Student: The target is a cupin type-2 domain-containing protein from Rhodobacterales: MSEEISLPMPIGSTEVLLRMDEVEFPPGAVASRHIHPGDGIRFLTSGKLRIVSDHHEEKATPGHAWFETASSPVRAEASPDHPMTSFVRRMVLPTTFSGKPTINILDEDEAKLPRHQITRSHFDEIVHLDGG

The starting binder is a nanobody, numbered sequentially along its chain: QVQLQESGGGLVQAGGSLRLSCAASRSSEIIFIVNWYRQPPGMQRELVATIRRDGRTNYADSVKGRFTISRDRARNTVYLQMNSLKPEDTGVYYCNAIAFKRRSIDVYQYWGQGTQVTVSS

What is the site like?

Tutor: It is mostly strands, mixing hydrophobic residues such as M20, F43 and F123 with charged ones such as E22, R90 and E125. All structures and binding effects here are predictions from modelled interfaces, not measurements.

Student: The first trial pairs R52Q in CDR2 with V107A in CDR3. R52 forms a salt bridge with target E22, and V107 rests against target I41 and R90. Is the variant predicted to bind more strongly?

Tutor: No, far more weakly, with no reliable placement. Lost charge or lost bulk could be responsible.

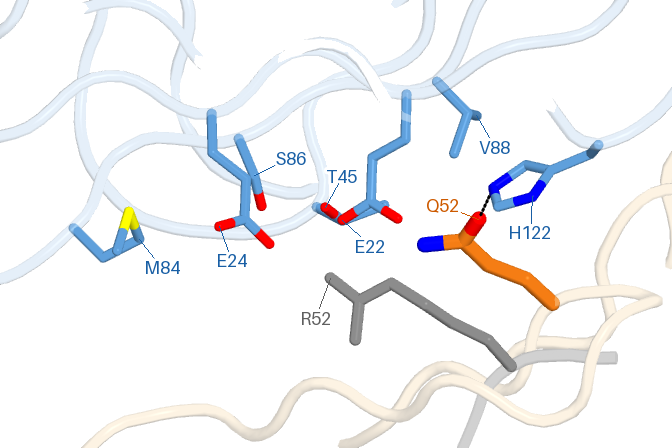
R52Q near target E22, E24 and H122, with the old side chain gray, the new orange and target residues blue. Dashes in these pictures mark polar contacts in a single prediction; the description keeps to bonds found in a majority of the models.

Student: Next, V107K joins D54S in CDR2, where D54 grazes target H122. Do they reduce predicted binding?

Tutor: Yes, greatly, and the pose is uncertain. Lysine may sit poorly beside the target's positive R90, but neither swap is isolated.

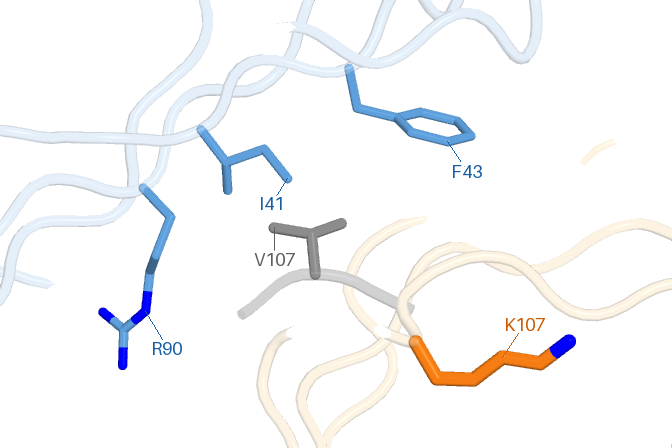
V107K laid onto the earlier pose, with target I41, F43 and R90.

Student: In CDR3, S104 hydrogen-bonds to target R90 through its backbone. Does S104K strengthen or weaken the modelled complex?

Tutor: Neither, so it is not kept. The bond survives, presumably because it needs no particular side chain.

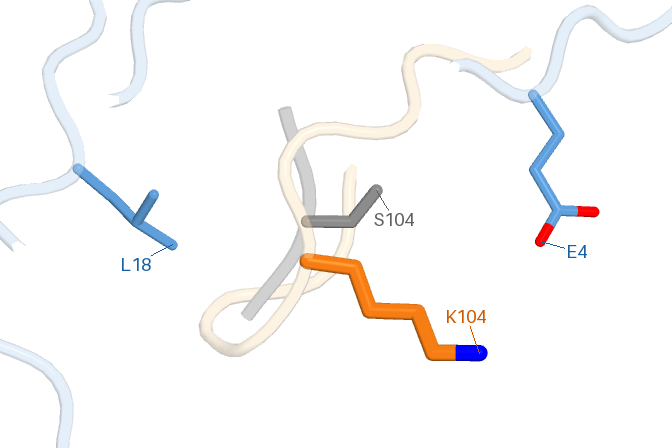
S104K with target E4 and L18.

Student: F100 in CDR3 nestles against target M20, R90 and F123. Is F100T a stronger predicted binder?

Tutor: No, much weaker, with no dependable pose. Threonine is probably too small to replace the ring.

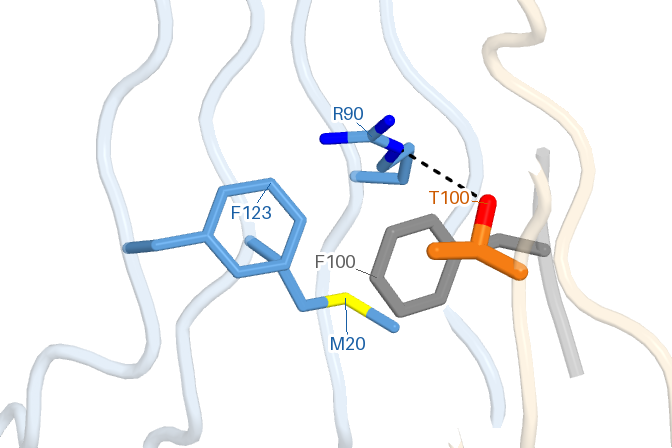
F100T with target M20, R90 and F123.

Student: F32 in CDR1 contacts target M20, V88 and H122. Does F32R reduce predicted binding?

Tutor: Yes, sharply. Its placement is uncertain, but a charge likely suits this largely nonpolar patch poorly.

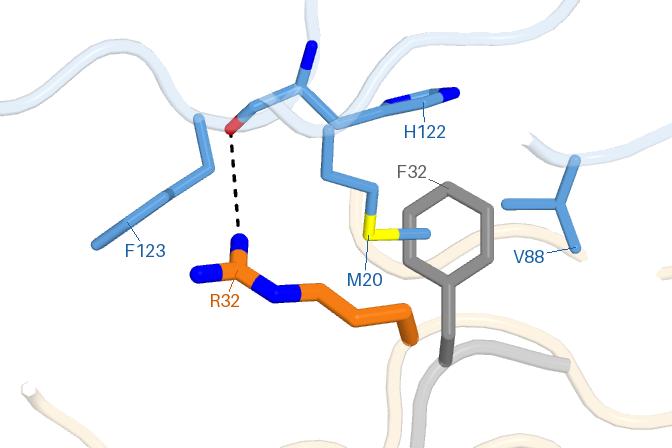
F32R with target M20, V88, H122 and F123.

Student: The backbone of K101 in CDR3 bonds to target R90. Does K101R strengthen or weaken the modelled complex?

Tutor: Neither, and it is set aside. Charge and backbone bond remain, which may explain the tie despite added contacts with target H122 and F123 elsewhere.

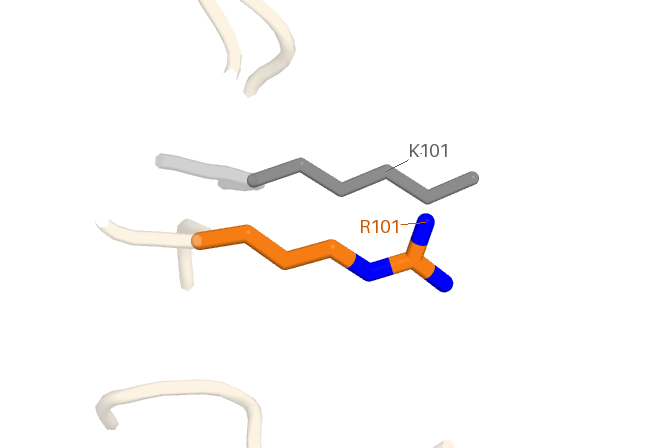
K101R, with no target residue near enough to draw.

Student: I98M and R102Y come together in CDR3. I98 touches target F43, while R102 has a backbone bond to target R90 and a salt bridge to E125. Is predicted binding stronger?

Tutor: No, far weaker, without a trustworthy pose. Tyrosine cannot keep the salt bridge, though either swap could matter.

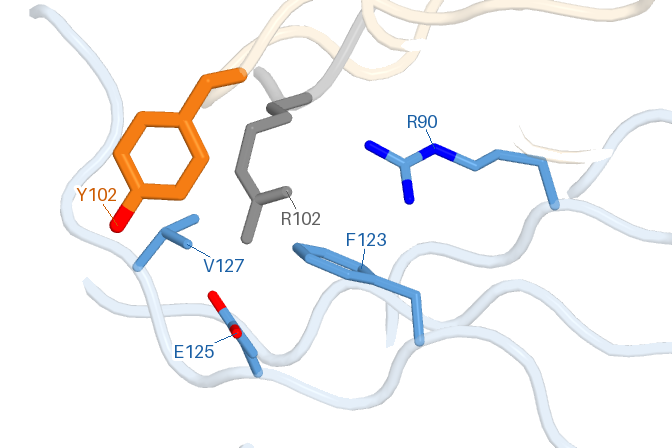
R102Y with target R90, F123, E125 and V127.

Student: Does V107D alone, at the contact with target I41 and R90, reduce predicted binding?

Tutor: Yes, it does. Aspartate forms a salt bridge with R90, but the pose shifts, costing the I41 contact and binder F100's contact with target F123. Nonpolar packing seems worth more here than a charge pair.

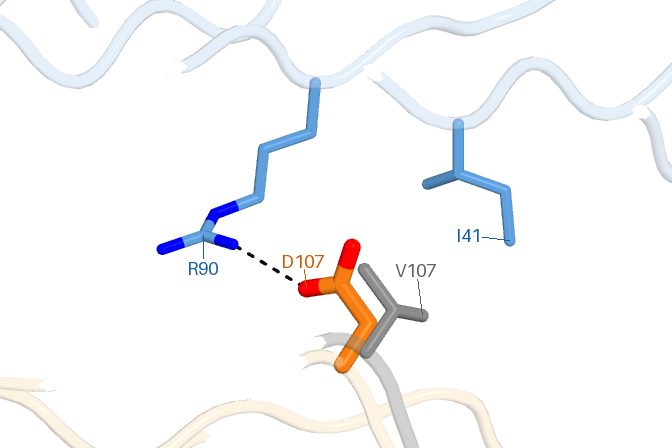
V107D with target I41 and R90, the old binder laid onto the new pose.

Student: Does R102Y alone, replacing the partner of target E125, strengthen or weaken the modelled complex?

Tutor: It weakens it, though less than alongside I98M. Tyrosine touches and hydrogen-bonds to E125, apparently a poor substitute for the salt bridge, and the backbone bond to target R90 goes.

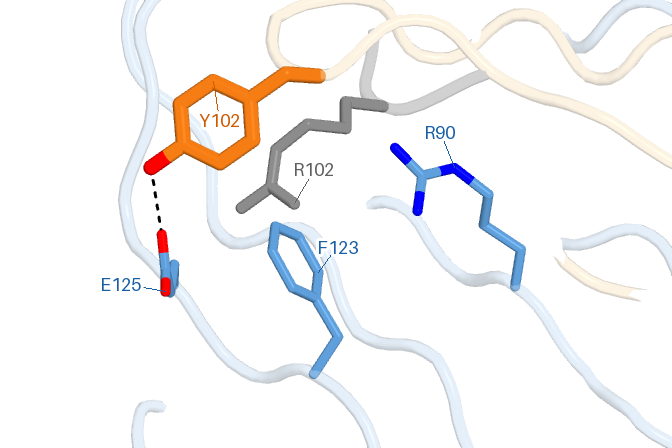
R102Y with target R90, F123 and E125.

Student: Y108 in CDR3 has no consistent target contact. Is Y108S a stronger predicted binder?

Tutor: Yes, and it becomes the best design so far. Serine has no consistent contact either, but binder Y37 and Q109 gain hydrogen bonds to the backbone of target T45 and G63, respectively. Any benefit is probably indirect.

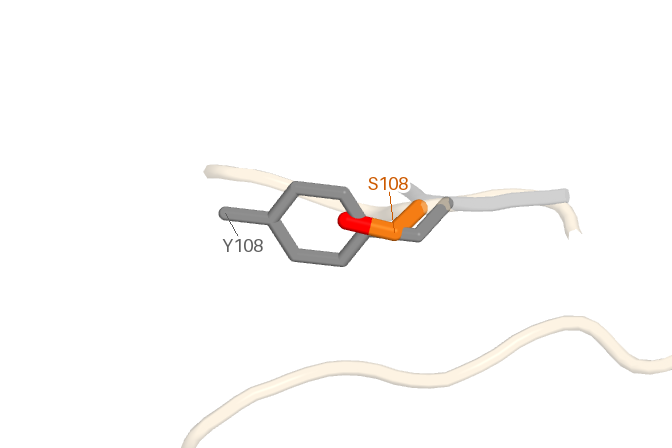
Y108S, with no target residue near enough to draw.

Student: On this new background, does F100T, removing the ring from target M20, R90 and F123, reduce predicted binding?

Tutor: Yes, it reduces it. Threonine only brushes R90, and binder K101 loses its backbone bond there, again suggesting that this position needs bulk.

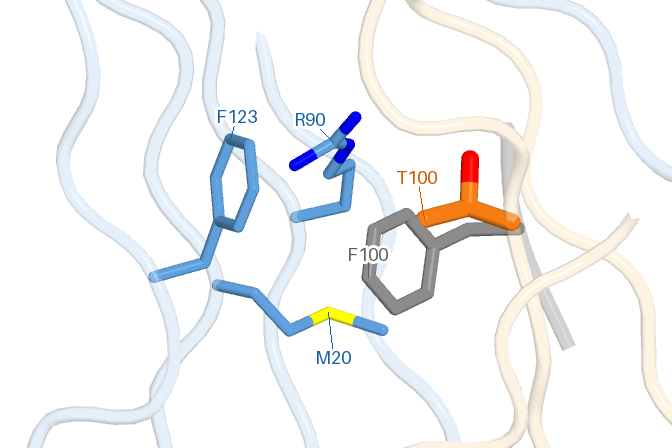
F100T with target M20, R90 and F123.

Student: F32 now touches target M20, E22, V88, H122 and F123. Does F32K strengthen or weaken the modelled complex?

Tutor: It weakens it greatly, leaving no credible pose. As with arginine, charge seems unwelcome, even with E22 nearby.

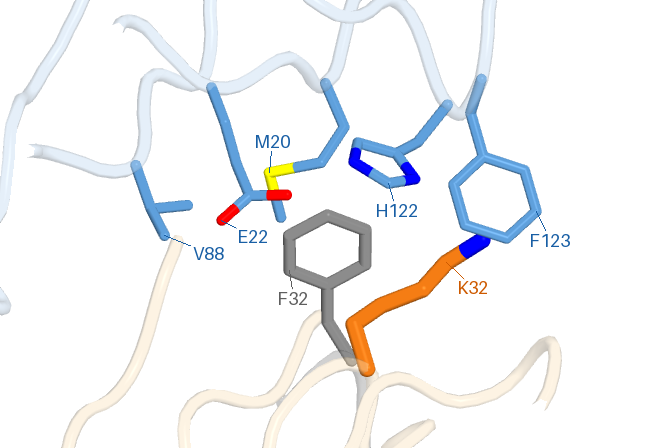
F32K laid onto the earlier pose, with target M20, E22, V88, H122 and F123.

Student: S104 still has its backbone bond to target R90. Does S104K now beat the best design so far in predicted binding?

Tutor: Yes, and it joins Y108S. The bond persists, while binder R56 regains a salt bridge to target E24 and N58 reaches target M84. Lysine's own contacts don't explain the gain, which seems to depend on the background.

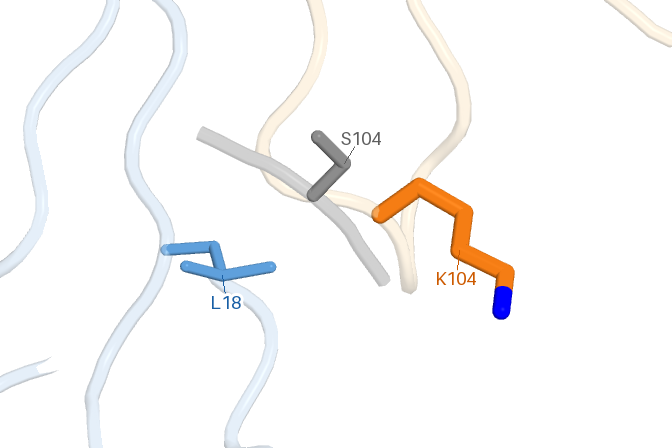
S104K with target L18.

Student: Next come F32I and, in CDR3, Q109E. F32's contacts include target M20, V88 and F123. Q109 touches target F43 and bonds to the backbone of E3 and G63. Do they reduce predicted binding?

Tutor: No, they increase it, and both are carried forward. I32 contacts target M20, V88 and H122, while E109 keeps E3 and F43 but loses G63. Binder K101 gains a salt bridge to target E4. Isoleucine plausibly preserves the nonpolar fit, but neither swap can be credited alone.

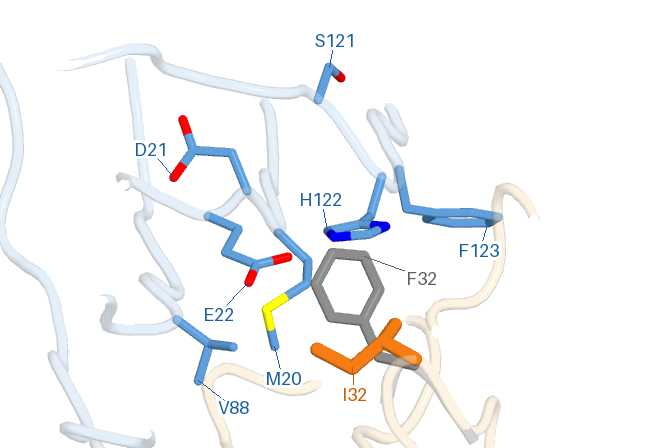
F32I with target M20, V88, H122 and F123.

Student: I33 in CDR1 skims target E22, T45 and V88. R103 in CDR3 touches target V127 and bonds to E125 through its backbone. Does I33V with R103Y strengthen or weaken the modelled complex?

Tutor: It weakens it greatly. Valine still skims T45 and V88, and tyrosine reaches E125 and V127, but binder K101 and K104 lose salt bridges to target E4. The loop may be disturbed, by either swap.

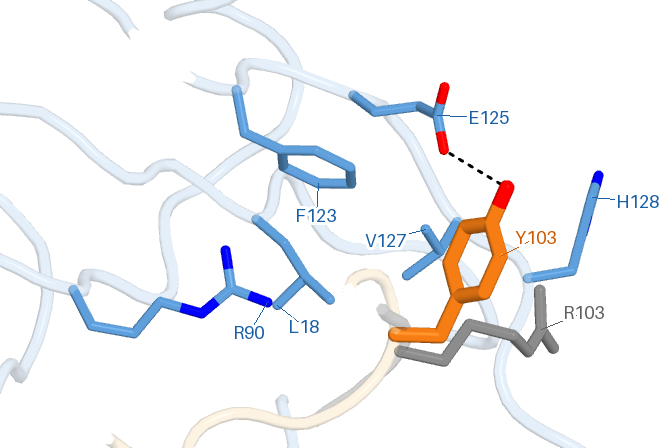
R103Y with target R90, F123, E125 and V127.

Student: D106 in CDR3 touches target S6 and lies near the like-charged E4. Is D106G a stronger predicted binder?

Tutor: No, far weaker. Glycine only grazes target E3, E4 and I41, and binder F100 and R102 lose target F123. Added loop flexibility may outweigh any relief from repulsion.

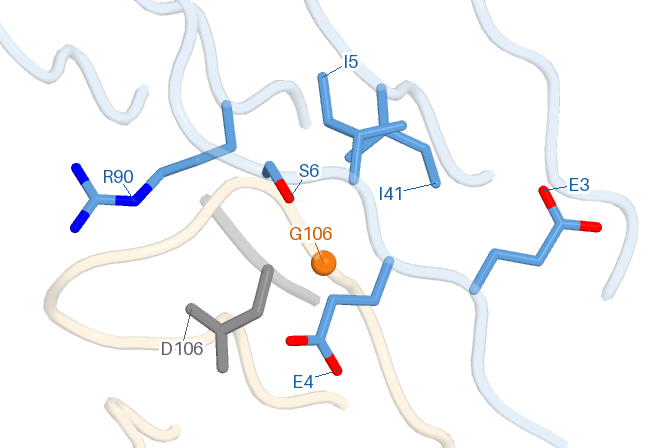
D106G with target E3, E4, S6 and I41.

Student: In CDR2, R53 bonds to the backbone of target H122, and R56 forms salt bridges with target E22 and E24 while touching R120. Does R53K with R56G reduce predicted binding?

Tutor: Yes, severely. Lysine merely brushes H122, and glycine makes no lasting contact. The lost salt bridges are a likely cause, though the swaps are not separated.

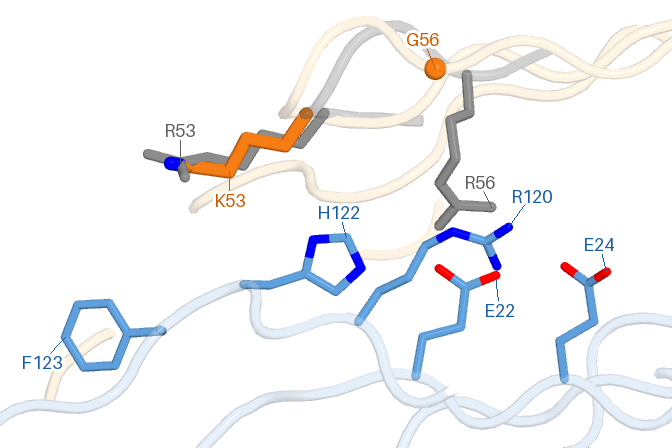
R56G and R53K with target E22, E24, R120 and H122.

Student: R102 now lies against target F123 and keeps its salt bridge to E125. Does R102N strengthen or weaken the modelled complex?

Tutor: It weakens it greatly. Asparagine holds no steady contact, and binder F100 loses F123. Together with tyrosine's result, this suggests a need for positive charge with reach.

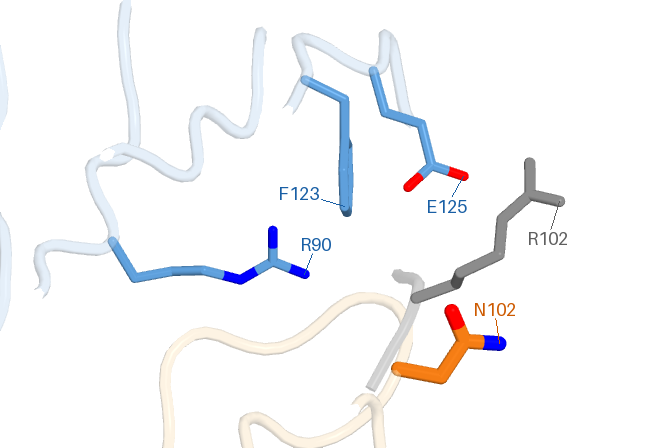
R102N with target R90, F123 and E125.

Student: Which design is best overall?

Tutor: The one carrying F32I, S104K, Y108S and Q109E, predicted to bind far better than the start, with a confidently modelled interface: QVQLQESGGGLVQAGGSLRLSCAASRSSEIIIIVNWYRQPPGMQRELVATIRRDGRTNYADSVKGRFTISRDRARNTVYLQMNSLKPEDTGVYYCNAIAFKRRKIDVSEYWGQGTQVTVSS

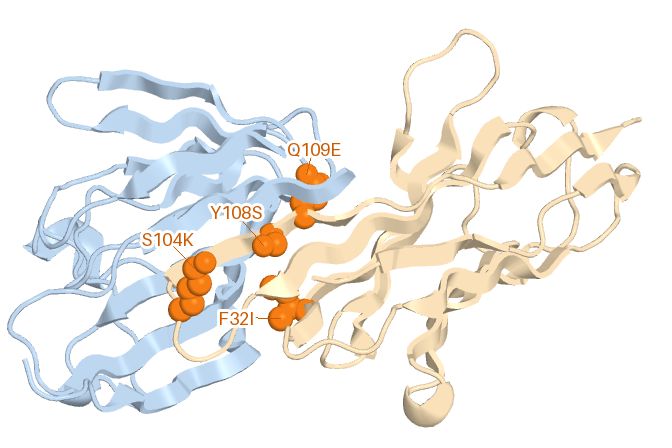
The final complex, target pale blue and binder pale orange, with side chains that differ from the start as orange spheres.

Student: What does this target want from a binder?

Tutor: The predictions favor hydrophobic side chains at the center: isoleucine or phenylalanine at binder position 32 against target M20 and V88, a large ring at 100 against M20, R90 and F123, and valine at 107 against I41.

Around these, they favor positive charges facing target glutamates: R102 at E125, K101 and K104 at E4, and R52 and R56 at E22 and E24, although those two arginines are only changed in paired swaps. CDR3 also pairs its backbone with target E3, I5 and L7, and does better with serine than tyrosine at 108.

They argue against charge at 32 or 107, a small residue at 100, a neutral one at 102 and glycine at 106.